# Fitting a minibinder to a RidA family protein

A surface that mixes aromatic rings with charged side chains poses a double problem: a binder must cover the nonpolar groups without stranding the polar ones away from water or a partner. A RidA family protein from Sphingomonadales presented such a site to a 63-residue minibinder.

Target sequence: MMSPRKRGPSMHRSATRFAATILASAACTGPALADAHVEAGSEQASADKRTIMPEDPGARGFMEQFGFSEAVIHGDTVYLSGVILGPAQEGETQEEAFDRTFQYIGSILERAGSSWDDVLDITTYHVDIDASMPALAAVKNRYVKAPFPAWTAIDVDRLYTPDGVVEIKITARVGE

Starting binder: MDELTIQEAIQLFTMYQANIMDAFEEIKGKENAEVYIKSGDFALVVRKKDGEKSLTIEKLEDN

The two are predicted to dock like this:
């Protein structure tokens, strides 16, 4: 990573690098301890909630900067953050792009001690539901089997990201 | 133009979380590698150089 100084009015593609280094220096620095049993109580309450985060420090830093987790576990329930399904990259189909995202969601479920069989509720938010539902349903059926979870699918004006196609929100149980 | 806002960087990251994870898995066994995840004028670049991994956002100059 270096200075983003390259610029050229060229017919060839070139890359000007920006160092978007997001420092996740948010150490879990507890507040100053005025009372040990009070601080222990506060830490105990936080310990009842567990989070799943990316293993890579860069990816973790992005999430910590914006203030969300891949998943939160409390009791027997896993709450995944909504995951954006983006457009297909060059050389791939929309179904291939969706399948990659379902694989990623599967990895979150696995790291949370869950599985696709443990999914209880799915909500999908579509920017253009008529365009995206066929590919979404086909890919979803590869992972989600009977007995089926609850599912709500709706059309929305837009997602947080301008080029997002679908956002998928999942609640699951911790597996056995 | 030289840098994305923090908001824009987070938007790119959240849109391509799956691609980023896949890219890190792809380079896991390599010592030097780059994977570009393109989005309009920008790319997320998953890089490994001499064993050291990084994730950066780069502006692509096209046309």
């Amino acid at each position: 990573m270096m200075s983003p100084r390259k610029r050229g009015p060229s017919m060839h593609r070139s890359a000007t690098r920006f160092a978007a280094t997001i420092l996740a220096s948010a150490a879990c620095t507890g507040p100053a301890l005025a009372d040990a049993h009070v601080e222990a109580g506060s830490e105990q309450a936080s310990a009842d909630k567990r989070t799943i985060m990316p293993e890579d420090p860069g990816a973790r830093g992005f999430m910590e900067q914006f203030g969300f987790s891949e998943a939160v576990i409390h009791g027997d329930t896993v709450y995944l953050s909504g995951v954006i399904l983006g457009p297909a990259q060059e050389g791939e189909t929309q179904e291939e792009a969706f399948d990659r995202t379902f694989q990623y969601i599967g990895s979150i479920l696995e790291r949370a001690g869950s599985s696709w069989d443990d999914v209880l509720d799915i909500t999908t938010y579509h920017v253009d539901i008529d365009a995206s539902m066929p590919a979404l349903a086909a890919v979803k059926n590869r992972y989600v089997k009977a007995p089926f979870p609850a599912w709500t699918a709706i059309d929305v004006d837009r997602l947080y990201t301008p080029d997002g196609v679908v956002e998928i929100k999942i609640t699951a149980r911790v597996g056995e | 133009m030289d840098e994305l806002t923090i908001q824009e960087a987070i938007q790119l990251f959240t849109m391509y979380q799956a691609n980023i994870m896949d890219a890190f898995e792809e380079i896991k066994g390599k010592e030097n590698a780059e994977v570009y995840i393109k989005s309009g004028d920008f790319a997320l670049v998953v890089r490994k150089k001499d064993g050291e991994k990084s994730l950066t956002i780069e502006k692509l100059e096209d046309n």

All structures and binding effects described here were computed, and none was measured in an experiment.

The binder's first helix lay across the target's F62, F66, F68 and Y160 and continued toward its R100 and Y104. Each mutant was made from the best design so far and compared with it. Mutated positions always belong to the binder.

## Q17→Y/F42→M

The Q17→Y/F42→M mutant ranked worse than the starting design. Helical Q17 had hydrogen-bonded to target Y104, whereas F42, on the second strand, had no lasting target contact. Losing that bond may have mattered, but the mutant could not be placed reliably enough to tell.

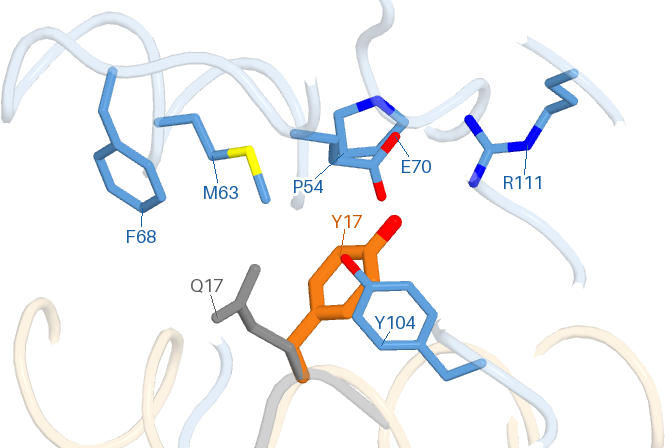
Q17→Y overlaid on the earlier pose near target M63, F68 and Y104, with the old side chain gray, the new one orange and target residues blue. The close-ups each come from a single predicted structure, whose polar contacts are dashed; the description keeps to bonds found in a majority of the models.

## I10→F/D22→Q

With I10→F/D22→Q, the binder was predicted to bind more tightly. I10 had touched only target F66, while the larger ring also reached F68 and Y160, plausibly filling an aromatic hollow. Q22 gave up a salt bridge but stayed against target R100, which gained a hydrogen bond from binder N19. Both helix mutations were kept, their separate contributions unknown.

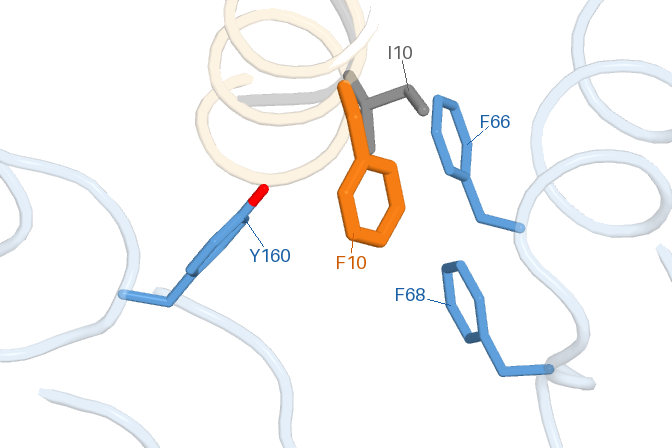
I10→F beside target F66, F68 and Y160.

## T14→L/Y36→S

The predicted effect of T14→L/Y36→S was positive, and both mutations were carried forward. In mid-helix, leucine retained threonine's contact with target F68 and added Y160 and T161, suggesting that a longer, nonpolar side chain suited this spot. On the first strand, serine lost tyrosine's contact with target A15, and the binder shifted.

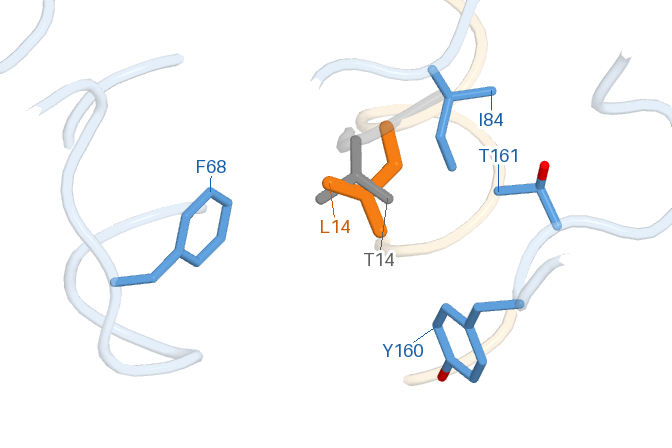
T14→L among target F68, I84, Y160 and T161.

## Y16→E/K53→E

Y16→E/K53→E underperformed in silico. Position 16 only grazed target Q89 with either side chain. On the third strand, however, a salt bridge to target D56 gave way to neighboring negative charges, making repulsion a likely contributor.

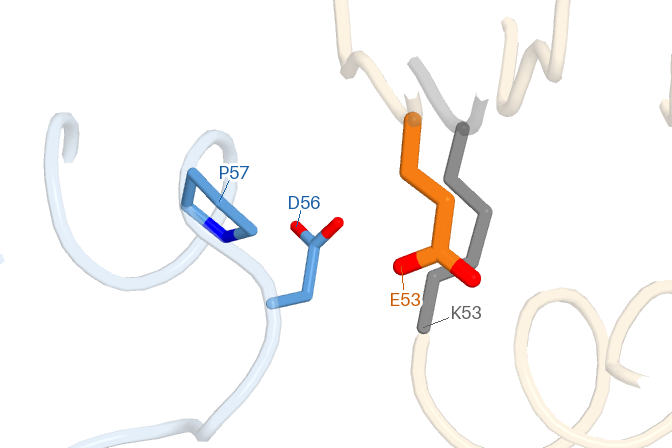
K53→E near target D56 and P57.

## F13→H/F24→L

The F13→H/F24→L mutant was predicted to bind far more weakly. F13 had nestled against A59, F62 and M63 on a target helix, whereas the smaller, more polar histidine retained only F62. L24 still met target D56, so position 13 seemed the likelier cause, although the binder's third strand also rearranged its contacts.

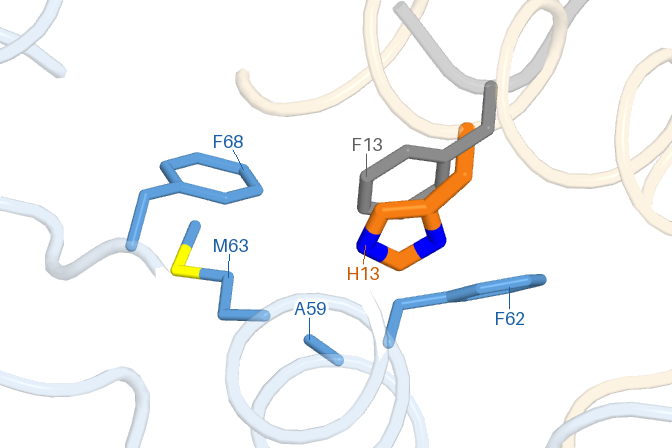
F13→H beside target A59, F62, M63 and F68.

## A9→Q/M21→H

A9→Q/M21→H outperformed the best design so far in silico and replaced it. Alanine had scarcely reached target F62, but the longer glutamine rested against it. Histidine preserved methionine's contact with target Y104, and binder I6 gained target Q65 as the pose adjusted. Broader coverage by the helix may explain the pair's advantage.

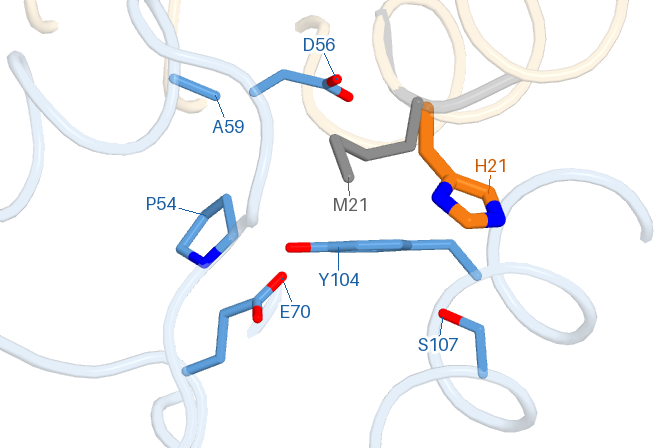
M21→H with target D56, A59, Y104 and S107.

## F10→L/F24→D

F10→L/F24→D ranked far worse. F10 by now touched target F62, F66, F68 and Y160, of which leucine kept only Y160. Binder Q11 also lost its hydrogen bond to that residue's backbone, while D24 brought a negative charge close to target D56. Poorer packing and repulsion could both have contributed.

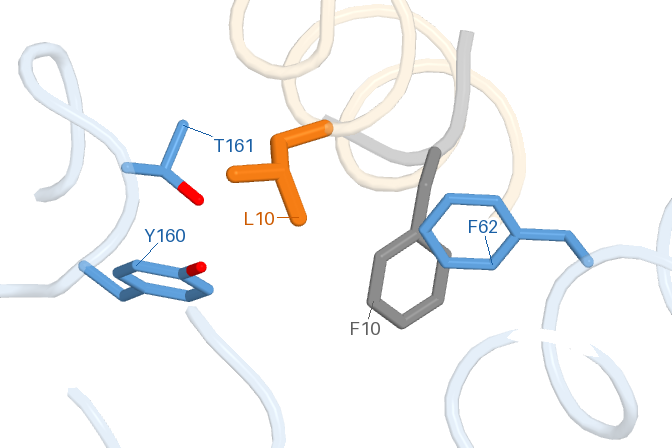
F10→L near target F62, Y160 and T161, with the old binder overlaid on the new pose.

## Q7→M/F24→S

Q7→M/F24→S left predicted binding about the same and was not retained. Q7 had brushed target Y160, whereas methionine settled against F66. Serine kept little contact with target D56, and the binder traded its K53 salt bridge for one between K28 and target E55. Gains may have offset losses, or neither position mattered greatly.

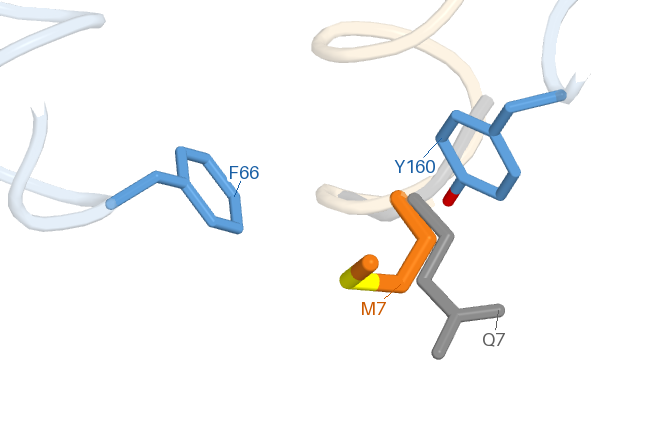
Q7→M near target F66 and Y160, with the old binder overlaid on the new pose.

## N19→G/I57→K

N19→G/I57→K was predicted to diminish binding sharply. Glycine lost the hydrogen bond and most of the packing against target R100, and its flexibility may have destabilized the helix. On the third strand, I57 had only skimmed target F62 and lysine found no steady partner, so the contacts said little about its role.

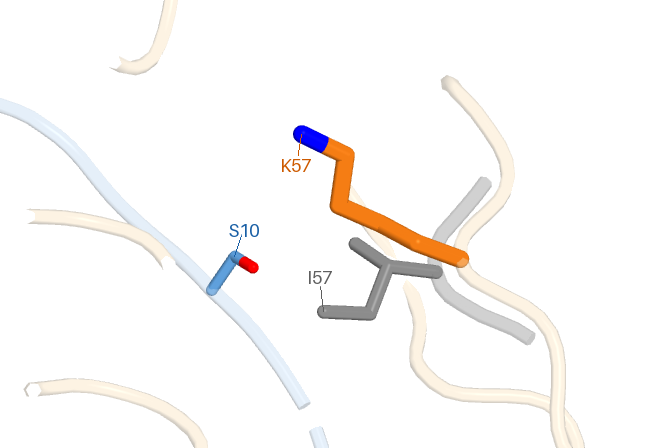
I57→K with target S10, the old binder overlaid on the new pose.

## Q17→P/N19→D

The predicted effect of Q17→P/N19→D was strongly negative. Proline touched target V83 and Y104 but lost the hydrogen bond to Y104. Lacking a backbone amide hydrogen, it probably also strained the helix. D19 formed a salt bridge with target R100, which did not rescue the pair.

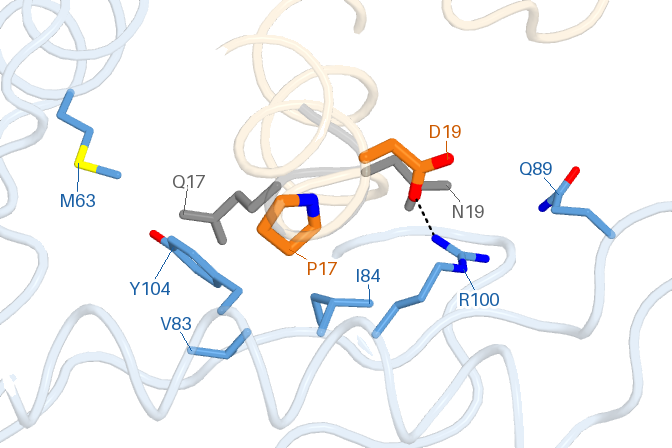
Q17→P/N19→D among target V83, Q89, R100 and Y104.

## F13→R/L55→M

F13→R/L55→M ranked worse. Like histidine, arginine kept target F62 but lost A59 and M63, consistent with a preference for a nonpolar ring there. Strand residue 55 lost contact with target G58, and binder Q17 no longer hydrogen-bonded to target Y104.

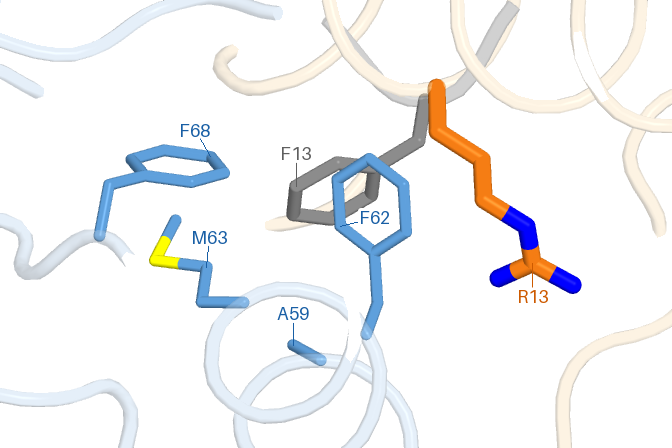
F13→R beside target A59, F62, M63 and F68.

## M15→S/H21→N

With M15→S/H21→N, the binder was predicted to bind more weakly. Methionine had extended to target loop residues T161 and D163, whereas serine merely grazed I84, G86 and T161. Because N21 still lay against target Y104, the lost reach at position 15 offered the simpler explanation.

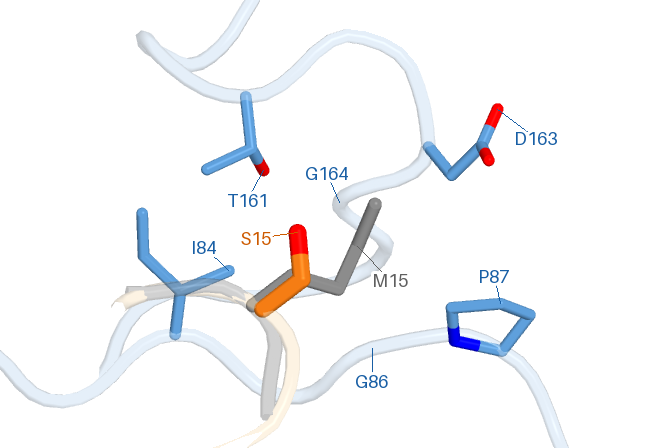
M15→S among target I84, G86, T161 and D163.

## F10→V/Q11→Y

The F10→V/Q11→Y mutant underperformed in silico. The small valine reached only F66 in the target's aromatic cluster. Tyrosine preserved packing against target Y160 and P162 but lacked glutamine's hydrogen bond to the Y160 backbone. Either loss could have been responsible.

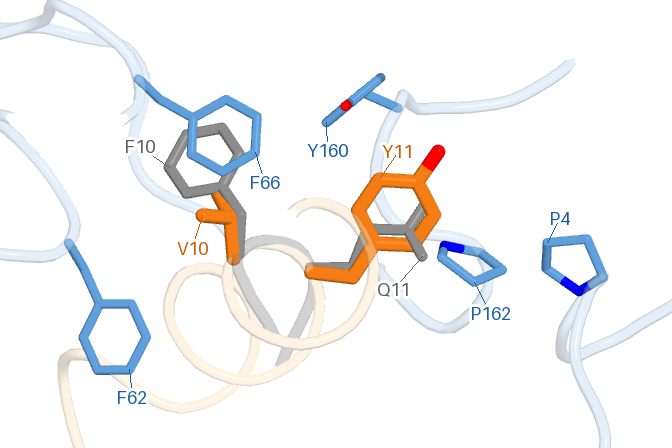
F10→V/Q11→Y near target F62, F66, Y160 and P162, with the old binder overlaid on the new pose.

## N19→E/K53→F

The predicted effect of N19→E/K53→F was roughly neutral, and neither mutation was kept. Glutamate formed a salt bridge with target R100 and a hydrogen bond with Q89. Phenylalanine exchanged lysine's salt bridge to target D56 for packing against P57. These changes may have balanced out.

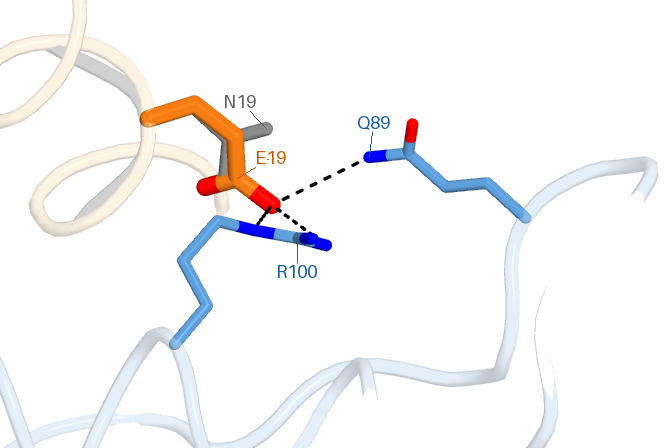
N19→E near target Q89 and R100, with the old binder overlaid on the new pose.

## L14→F/Y16→T

L14→F/Y16→T ranked far worse. F14 retained target F68 and T161 but swapped Y160 for I84, while binder F10 lost target F68. The bulkier ring may have displaced its helical neighbor. Threonine at position 16 gave up only a glancing contact with target Q89, although its branching could also have disfavored the helix.

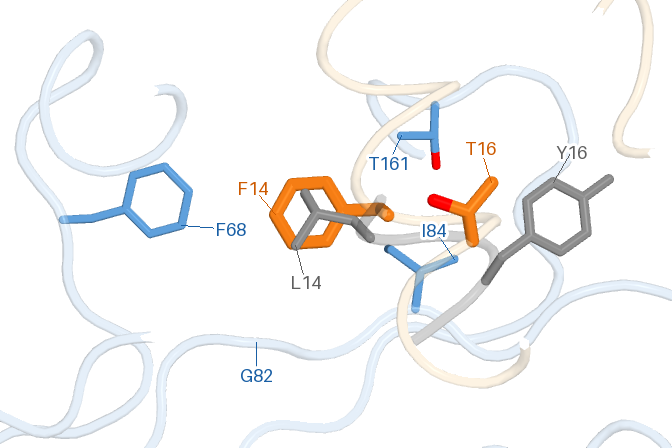
L14→F/Y16→T near target F68, I84 and T161, with the old binder overlaid on the new pose.

## Q11→V/F13→E

Q11→V/F13→E was predicted to diminish binding greatly. Valine touched target Y160 and T161, but its side chain could not hydrogen-bond to the backbone. Glutamate lost target A59 and M63 and set a charge against F62, probably a poor match for that nonpolar patch.

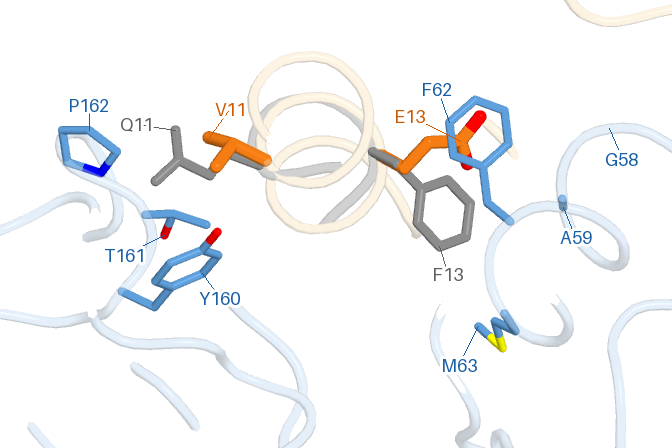
Q11→V/F13→E with target A59, F62, M63, Y160 and T161.

## F10→D/Q22→Y

The F10→D/Q22→Y mutant was predicted to bind more weakly. Aspartate stayed against target F62 and F66 but lost F68 and Y160. Y22 kept target R100 and added packing and backbone hydrogen bonds with Q103 and Y104. Those gains apparently could not repay the cost of a carboxylate among aromatic rings.

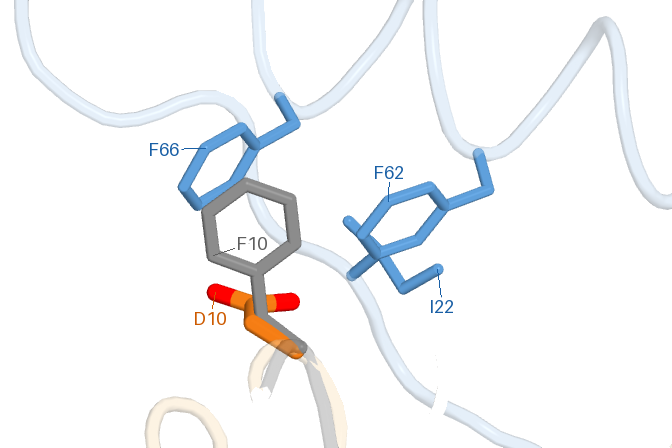
F10→D near target I22, F62 and F66, with the old binder overlaid on the new pose.

## The resulting design and the target's preferences

The best design overall was A9→Q/I10→F/T14→L/M21→H/D22→Q/Y36→S. It ranked far better than the start, and its interface was predicted with confidence.

Final binder: MDELTIQEQFQLFLMYQANIHQAFEEIKGKENAEVSIKSGDFALVVRKKDGEKSLTIEKLEDN

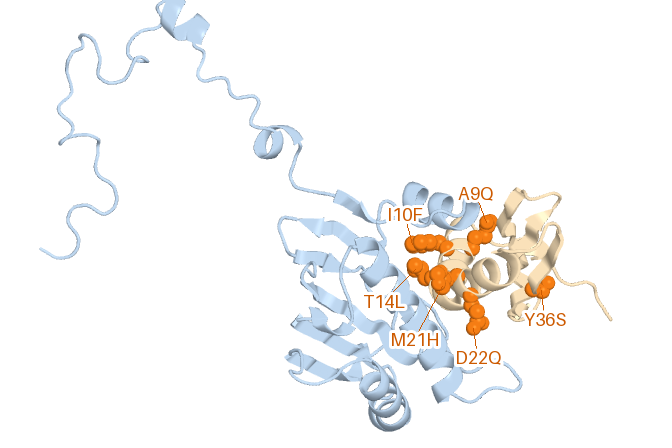
The final complex, with the target pale blue, the binder pale orange and side chains that differ from the start as orange spheres.

Because mutations came in pairs, preferences at single positions remained inferences. The predictions favored a helix with a nonpolar center: F10 in the target's aromatic cluster, F13 against target A59, F62 and M63, a medium-sized leucine at 14, and a long methionine at 15 reaching target T161 and D163.

Around that center, they favored amides able to form hydrogen bonds: binder Q11 to the target's Y160 backbone, Q17 to its Y104, and N19 to its R100, where glutamate also appeared tolerable. Binder Q9, H21 and Q22 supplied polar side chains that packed along the edges.

The predictions disfavored designs with smaller or charged residues at binder positions 10 and 13, extra bulk at 14, glycine or proline within the helix, or a negative charge beside target D56.